Designing a minibinder for a Burkholderiaceae HPt domain

The binder covers a mostly helical surface of its target, an HPt domain-containing protein from Burkholderiaceae, where hydrophobic side chains lie among charged ones. The starting design, a 71-residue minibinder, meets this surface with a strand, two helices and loops. All structures here, and all verdicts on whether binding rises, falls or holds, come from computation rather than measurement.

Target sequence: MSSLNRRGCEPLDAVTLDLSELREVYGERDLRMLLNIALDEFDCQRLLFEAAFERKQWNPAAHALHRLTGTVAFFVGDERALEPLSRLERALRLHQVALAERAAGQARATLVAFRAAFAAEQREVCNTTEEIDAHRAECRPGSGAARERG

Starting binder sequence: MPERIVRFRRRILGYRVEILRQELPDGEVRVYFVVYDENGEVVSELVLTPEEFRRHIRTLPPFRYLSSYYQ

Folding the sequences together gives this model.
């Protein structure tokens, strides 16, 4: 039924995180901490971006968007997924307001997709951590090497 | 002399970011966090022990470290 969608301007439906290399270099537990810190940073910068953009403070909005892009770029395997963010940032830095307003929709949709992807990974991490903690509480003689919460 | 093995590579905002691991003859391990500009020139290099690399998450998360070189 959706045969027409290939010819229209379709936003990117989903963002795929690529955590395989990060998992190898950090390990599961430290990757969980990295994801938690990244999501907190993302949420903070997203609020700063929205506030600045709403107030037409283009350079602060571009700065927040720049930091958002840098945060998610570390976790994305295909940098083309970042293009909507880079496009909006460039328009904001050049003060091309009409272009920025046209680009904002796709950039926001991209931010929503990244947020969902981070949250999904964070949920999986929390579930795994709770299972590991239950096992550790049952079997653990001491707590020295088993600190898990940051 | 021992080779540095690339374990992570990303292109981020025109920079190339690599994490490399080097195993020295005595068994010591070094971790390199390297940022290259668009011309392939090194603009930043951190040399860390494995423990330092894993602990930097709290003090200098990689995405925050990198953002200091963007524009």
């Amino acid at each position: 039924m959706s045969s027409l969608n290939r010819r229209g301007c379709e936003p990117l439906d989903a963002v795929t995180l690529d955590l395989s290399e990060l998992r190898e270099v950090y390990g599961e537990r430290d990757l969980r901490m990295l994801l938690n810190i990244a999501l907190d940073e993302f949420d903070c910068q997203r609020l700063l971006f929205e506030a600045a953009f709403e107030r037409k403070q283009w350079n602060p909005a571009a700065h927040a968007l720049h930091r958002l892009t840098g945060t998610v770029a570390f976790f994305v395997g295909d940098e083309r997924a970042l293009e909507p963010l880079s496009r909006l940032e460039r328009a904001l830095r050049l003060h091309q307001v009409a272009l920025a307003e046209r680009a904002a929709g796709q950039a926001r949709a991209t931010l929503v997709a990244f947020r969902a992807a981070f949250a999904a990974e964070q949920r999986e991490v929390c579930n795994t951590t709770e299972e590991i903690d239950a096992h550790r509480a049952e079997c653990r003689p001491g707590s020295g090497a088993a600190r898990e919460r940051g | 002399m021992p080779e540095r093995i690339v374990r992570f590579r990303r292109r981020i905002l025109g920079y190339r970011v690599e994490i490399l691991r080097q195993e020295l003859p005595d068994g010591e391990v070094r971790v390199y966090f390297v940022v290259y500009d668009e011309n392939g020139e090194v603009v930043s290099e951190l040399v860390l022990t494995p423990e330092e690399f894993r602990r930097h998450i709290r003090t200098l998360p990689p995405f925050r470290y990198l953002s200091s070189y963007y524009q």

Every swap is made in the binder. Each mutant is built on and compared with the baseline, the best design up to that point.

1. Phe63, in the binder's second helix, rests against the target's Leu34, Ile37, Ala38, Glu41, Thr71 and Phe75. What happens to binding with Phe63→Trp? Predicted binding stays put, and so does the baseline. Tryptophan keeps those contacts, reaches the target's Phe74 and hydrogen-bonds to Glu41. The site evidently has room for a larger ring, though the added contacts bring no clear gain here.

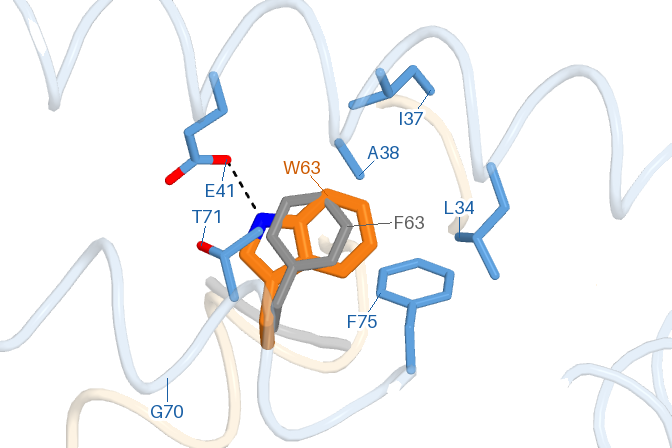
Phe63→Trp beside the target's Leu34, Ile37, Glu41 and Phe75, with the old side chain gray, the new one orange and target residues blue. Here and below, any dashes link polar atoms that lie close in one sampled model; the text counts only contacts that most of the models share.

2. The binder's loop residue Tyr70 lies against the target's His66 and Gly70. Does Tyr70→Ala strengthen binding? No, predicted binding stays about the same, and the swap is not kept. Alanine only grazes His66, which suggests that the tyrosine ring contributes little.

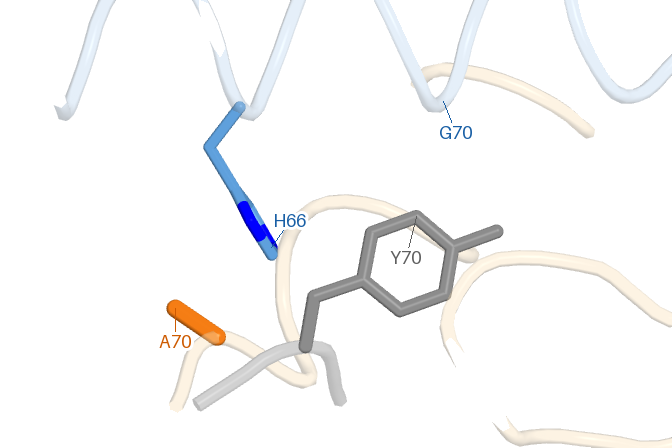
Tyr70→Ala with the target's His66 and Gly70.

3. Arg10, on the binder's first strand, forms salt bridges with the target's Asp18 and Glu21 and hydrogen-bonds to the backbone of Asp18 and Val76. Ile57, in the first helix, contacts the target's Tyr26, Asp30, Met33 and Leu34. What consequence does combining Arg10→Ala with Ile57→Leu have? Binding is predicted to become much weaker. The mutant cannot be placed on the target with confidence. Alanine lacks arginine's charge and reach, making it a plausible cause, but leucine's different branching could also matter.

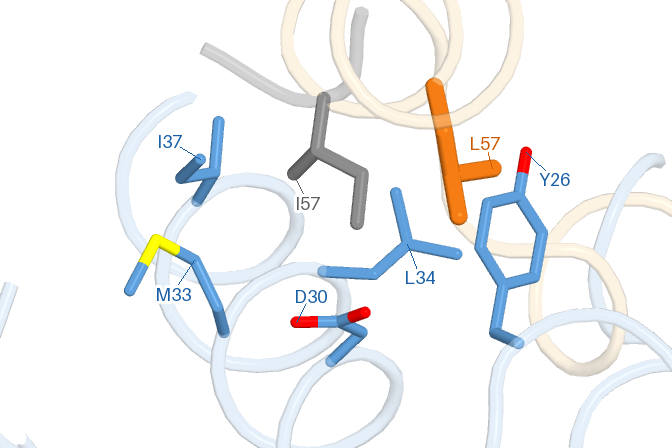
Ile57→Leu, laid onto the baseline's pose, near the target's Tyr26, Asp30, Met33 and Leu34.

4. Arg54, in the binder's first helix, forms a salt bridge with the target's Asp30, while Phe63 occupies the patch around the target's Leu34 and Phe75. Do Arg54→Trp and Phe63→Met give the target a stronger partner? No, a far weaker one is predicted. Trp54 meets the target's Ile37 instead of Asp30, Met63 makes no lasting contact, and the binder's Arg10 loses its bridge to Asp18. Removing a charge pair and an aromatic anchor may both hurt, but their shares cannot be separated.

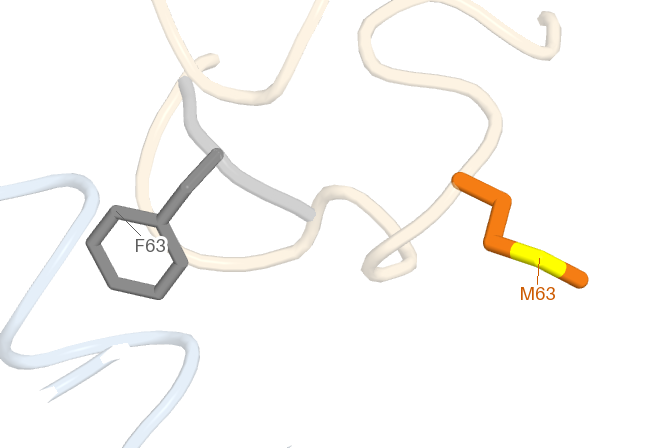
Phe63→Met, with the old binder laid onto the new pose and no target residue close enough to draw.

5. The binder's strand residue Arg11 touches the target's Glu79, and its Tyr70 touches the target's His66 and Gly70. Suppose Arg11→Gly and Tyr70→Asp are introduced together: what happens to binding? Predicted binding decreases sharply, and no reliable pose emerges. Glycine may loosen the strand, and aspartate brings negative charge toward an already acidic target. Since alanine is tolerated at position 70, loss of the ring alone is an unlikely explanation.

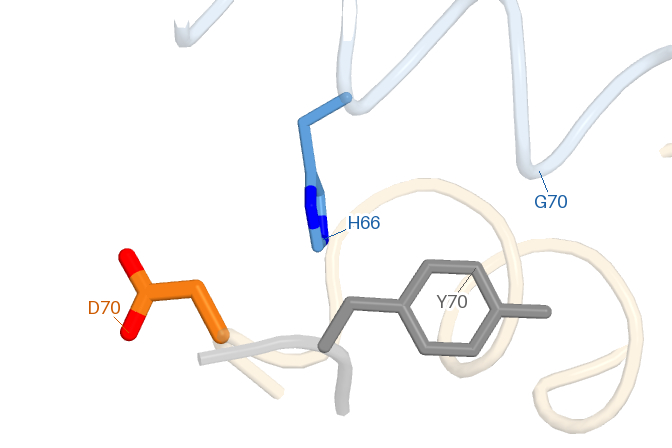
Tyr70→Asp, laid onto the baseline's pose, with the target's His66 and Gly70.

6. The binder's Ile57 and Phe63 both contact the target's Leu34, with Ile57 also reaching Tyr26 and Met33, and Phe63 reaching Ile37 and Phe75. Does pairing Ile57→Val with Phe63→Asn strengthen binding? No, modelled binding gets weaker. Val57 retains only Leu34, Asn63 merely brushes the target's Glu41 and Arg67, and the binder's Arg10 loses its bridge to Asp18. Both side chains shrink and one turns polar, so they probably cover the hydrophobic surface less well.

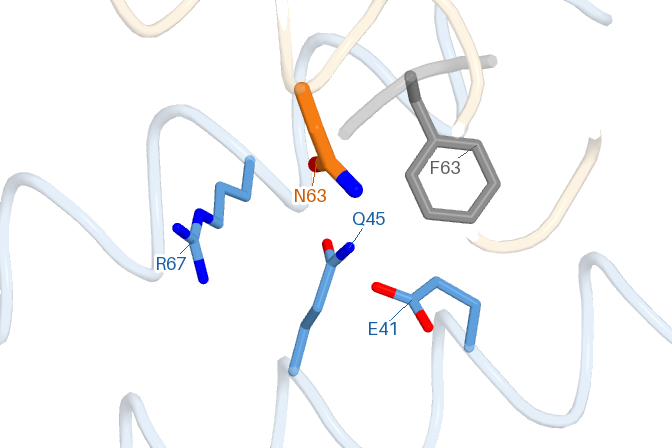
Phe63→Asn, with the old binder laid onto the new pose, near the target's Glu41, Gln45 and Arg67.

7. What consequence does Ile57→Pro have, at the helical position that contacts the target's Tyr26, Asp30, Met33 and Leu34? Binding is expected to become weaker. Proline keeps only Tyr26, and new contacts from the binder's Val17 and Leu66 to the target's Phe74 do not compensate. Proline has less reach and no backbone NH for a helical hydrogen bond, so both packing and helix shape may suffer.

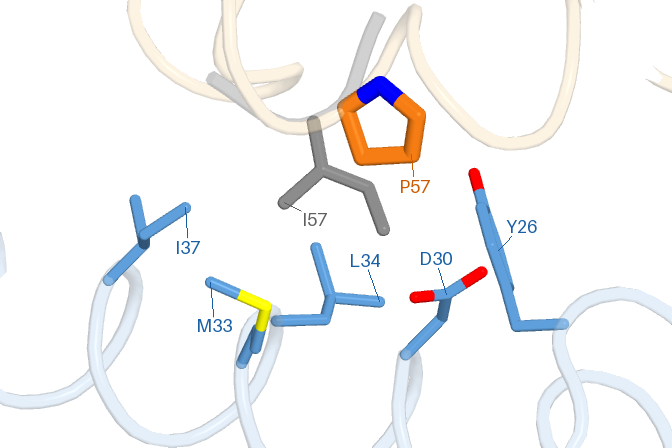
Ile57→Pro with the target's Tyr26, Asp30, Met33 and Leu34.

8. The binder's Arg10 engages the target's Asp18, Glu21 and Val76, and Arg58, in its first helix, leans on the target's Met33. Do Arg10→Ala and Arg58→Leu make a stronger partner than the baseline? No, the prediction is a much weaker one, with no dependable pose. Leucine would seem a reasonable neighbor for methionine, and suspicion falls on Arg10→Ala, which this mutant shares with mutant 3. Neither mutant tests it alone, however.

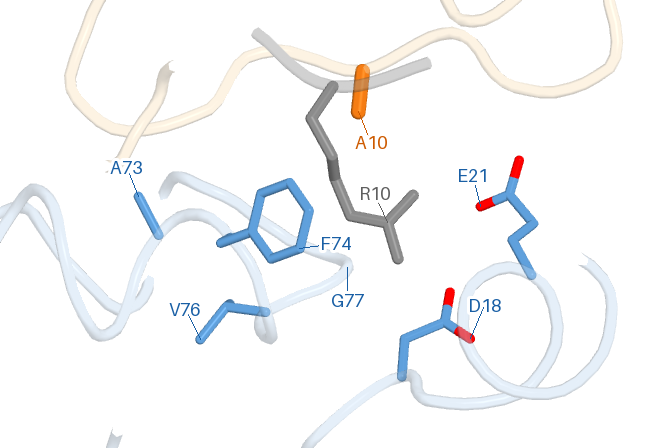
Arg10→Ala, laid onto the baseline's pose, near the target's Asp18, Glu21 and Val76.

9. The binder's Phe63 sits in the largely hydrophobic patch beside the target's Glu41, and its Tyr70 lies against the target's His66 and Gly70. What happens to binding with Phe63→Glu and Tyr70→Lys? Computed binding drops steeply. The binder shifts: Glu63 hydrogen-bonds to the target's His63, Lys70 finds no steady partner, and Ile57 loses the target's Met33. A carboxylate probably suits neither the hydrophobic patch nor nearby Glu41, although lysine may share the blame.

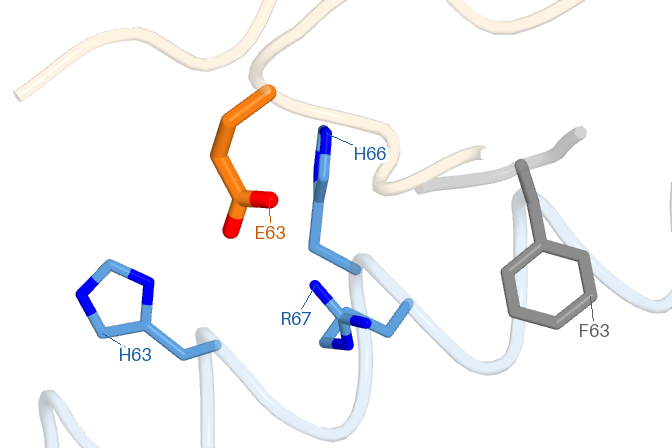
Phe63→Glu, with the old binder laid onto the new pose, near the target's His63, His66 and Arg67.

10. Does Arg10→Tyr, replacing the side chain that bonds with the target's Asp18, Glu21 and Val76, strengthen binding? No, predicted binding gets far weaker, and the pose becomes uncertain. This mutant isolates position 10. Tyrosine is large and can donate a hydrogen bond, but carries no positive charge. Together with the alanine mutants, this suggests that the acidic site needs arginine's charge and spread of hydrogen-bond donors.

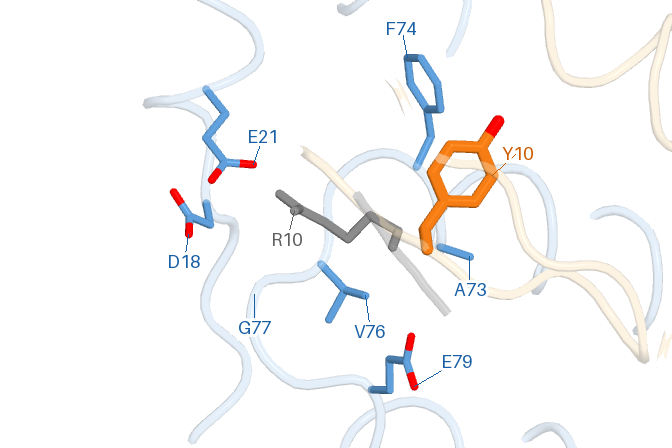
Arg10→Tyr near the target's Asp18, Glu21 and Val76.

11. Arg64, in the binder's second helix, forms a salt bridge with the target's Glu41. What consequence does Arg64→Leu have for binding? Essentially none is predicted, so the baseline stands. Leucine rests against Glu41, the binder's Ser67 picks up the target's Arg67, and its Tyr70 loses the target's Gly70. Unlike the bridges at Arg10, this one appears replaceable, perhaps because water competes for it.

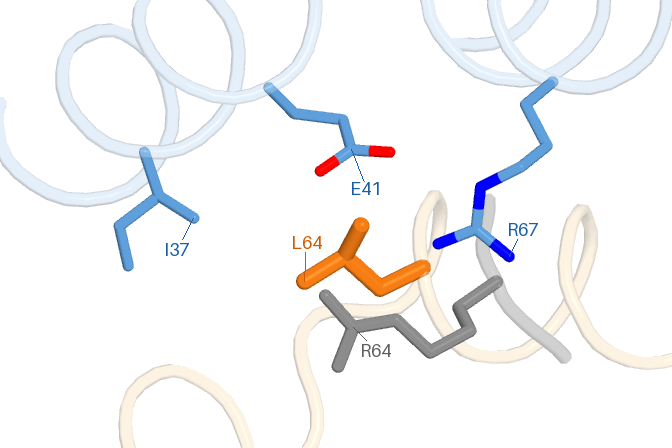
Arg64→Leu with the target's Ile37, Glu41 and Arg67.

12. Val6, on the binder's first strand, has no consistent contact with the target. Does Val6→Ala give the target a stronger partner? Yes, a stronger one is predicted, and this mutant becomes the baseline. Ala6 nestles against the target's Glu24 and Val25. The binder's Phe8 and Arg21 also gain Val25, while its Arg7 and Phe53 lose it. The smaller side chain may let the sheet settle more favorably around that valine.

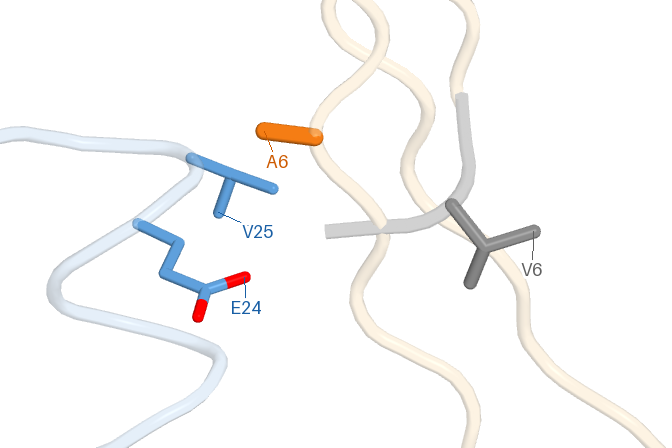
Val6→Ala, with the old binder laid onto the new pose, beside the target's Glu24 and Val25.

13. Arg21, on the binder's second strand, now lies against the target's Val25. What happens to binding with Arg21→Ser? Predicted binding decreases, and the swap is dropped. Serine makes no lasting contact. The binder's Ala6 loses Glu24 and its Phe8 loses Val25, while Phe53 regains Val25. This partly undoes the previous rearrangement, suggesting that arginine's long side chain helps support it.

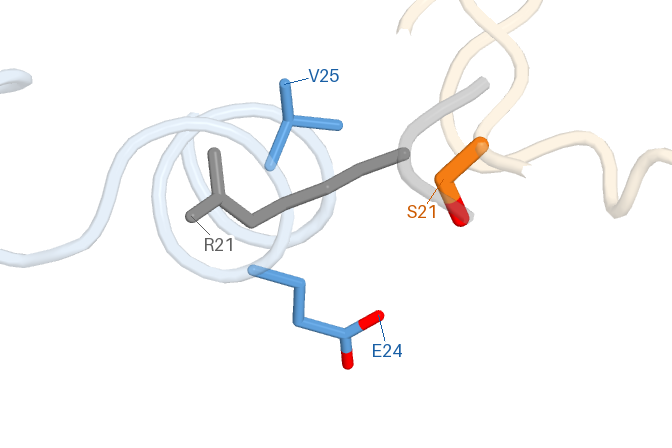
Arg21→Ser with the target's Glu24 and Val25.

14. Pro62, in the binder's second helix, touches the target's Leu34 and Phe74. Does Pro62→Trp strengthen binding? No, modelled binding stays about the same, and proline remains. Tryptophan keeps both contacts and hydrogen-bonds to the target's Tyr26, but the binder's Pro61 loses Ile37 and its Phe63 loses Phe75. The gains may be offset by this disturbance of the neighbors.

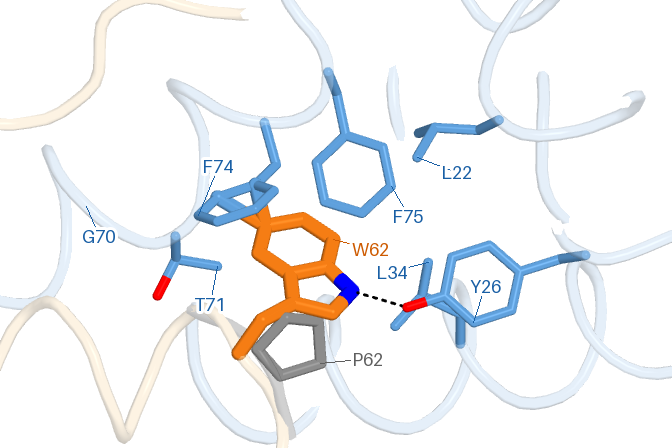
Pro62→Trp among the target's Tyr26, Leu34, Phe74 and Phe75.

15. In the baseline carrying Ala6, the binder's Phe63 still contacts the target's Leu34, Ile37, Ala38, Glu41, Thr71 and Phe75. What consequence does Phe63→Trp have here? Binding is predicted to become stronger, and the swap joins the baseline. Tryptophan again adds the target's Phe74 and a hydrogen bond to Glu41, chemistry that suits a hydrophobic patch with an acidic edge. The same additions are neutral in mutant 1, so the benefit may depend on Ala6, though these contacts do not explain why.

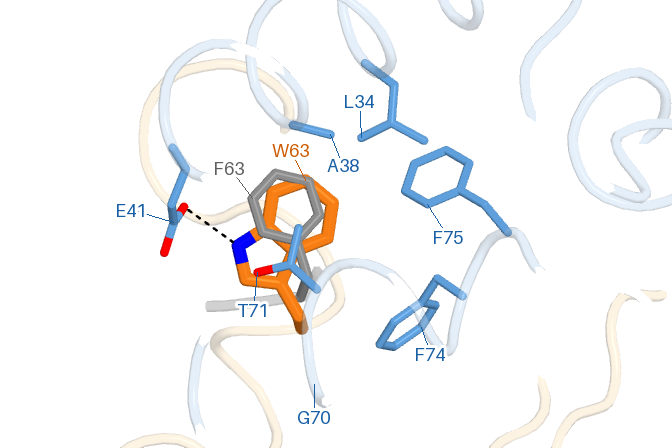
Phe63→Trp among the target's Leu34, Glu41, Phe74 and Phe75.

16. The binder's loop residue Leu13 touches the target's His66, Thr69 and Gly70, while Ser67, in its second helix, has no steady contact. Do Leu13→His and Ser67→Leu make a stronger partner? No, an equivalent one is predicted, and the pair is not kept. His13 hydrogen-bonds to the backbone of His66 and Gly70 and stays against Thr69. Leu67 reaches the target's Arg67, but the binder's Pro62 loses Leu34, which may offset the new bonds.

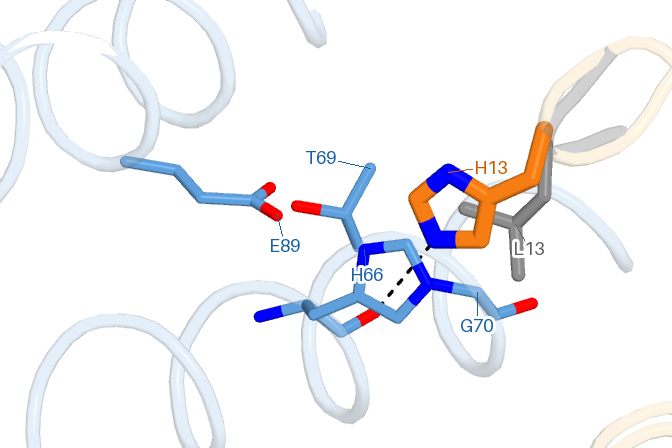
Leu13→His with the target's His66, Thr69 and Gly70.

17. What happens to binding with Ser67→Leu alone, at a position where serine has no regular partner? Computed binding stays put, leaving the baseline unchanged. Leucine lies against the target's His66 and Arg67, and the binder's Tyr70 gains a hydrogen bond to the target's Arg93. Covering these polar side chains with leucine apparently earns little.

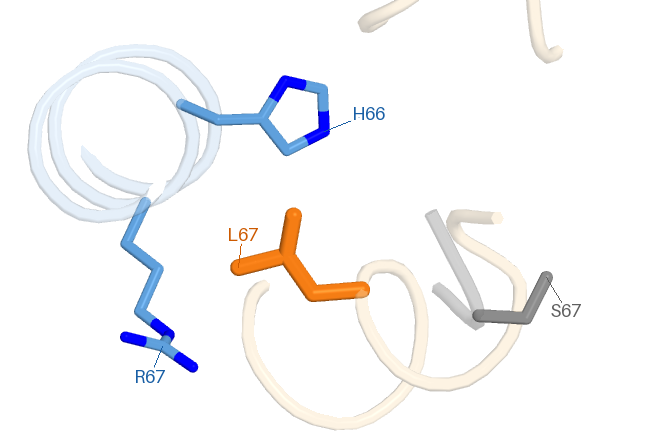
Ser67→Leu, with the old binder laid onto the new pose, beside the target's His66 and Arg67.

18. The binder's Leu13 contacts the target's His66, Thr69 and Gly70, and Ser68, in its second helix, has no steady contact. Does Leu13→His with Ser68→Arg strengthen binding? Yes, it strengthens predicted binding, and both swaps are kept. His13 again bonds to the backbone of His66 and Gly70 while resting on His66 and Thr69. Arg68 finds no stable partner, but might favor the helix or complement the target's negative charge. Neither swap is tested alone, and histidine brings no gain in mutant 16, so the credit belongs to the pair.

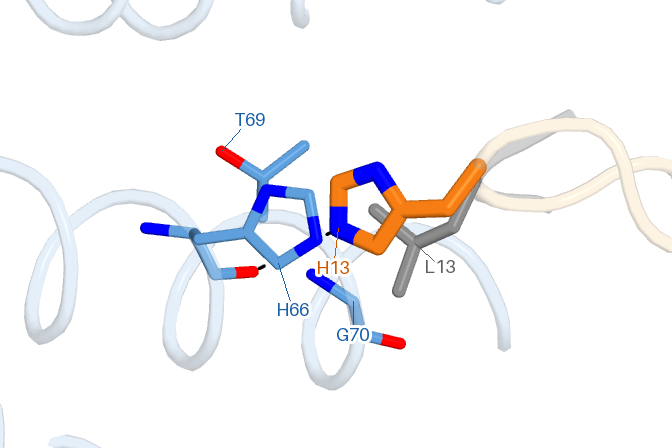
Leu13→His beside the target's His66, Thr69 and Gly70.

The best design overall carries Val6→Ala, Leu13→His, Phe63→Trp and Ser68→Arg. It is predicted to bind far better than the starting design, and its interface is modelled with confidence.

Final binder sequence: MPERIARFRRRIHGYRVEILRQELPDGEVRVYFVVYDENGEVVSELVLTPEEFRRHIRTLPPWRYLSRYYQ

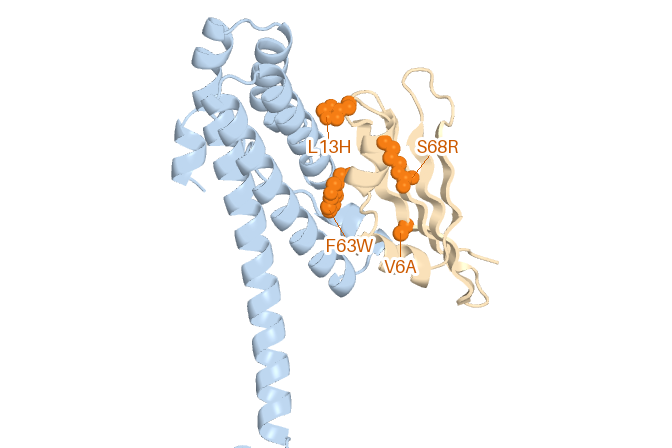
The final complex, with the target pale blue, the binder pale orange and the side chains that differ from the start as orange spheres.

For this target, the predictions favor a binder with arginine at position 10, facing the target's Asp18 and Glu21 and the backbone of Val76. They favor a large aromatic at 63 for the patch around the target's Leu34, Ile37, Phe74 and Phe75, with tryptophan, which also bonds to Glu41, preferred once Ala6 is present. Isoleucine at 57 covers the target's Tyr26, Met33 and Leu34, and the target's Val25 is best met by a small residue at 6 and a long arginine at 21. Histidine at 13, bonding to the target's backbone, is favored in combination with arginine at 68.

The predictions argue against replacing the binder's Arg10, putting proline at 57 or shortening 21 to serine. Nonaromatic residues at 63 also fare poorly, though only ever alongside other swaps. Positions 62, 64, 67 and 70 each accept a substitution with little predicted effect, but both mutants with a charge at 70 do badly. Extra contacts alone do not ensure stronger predicted binding.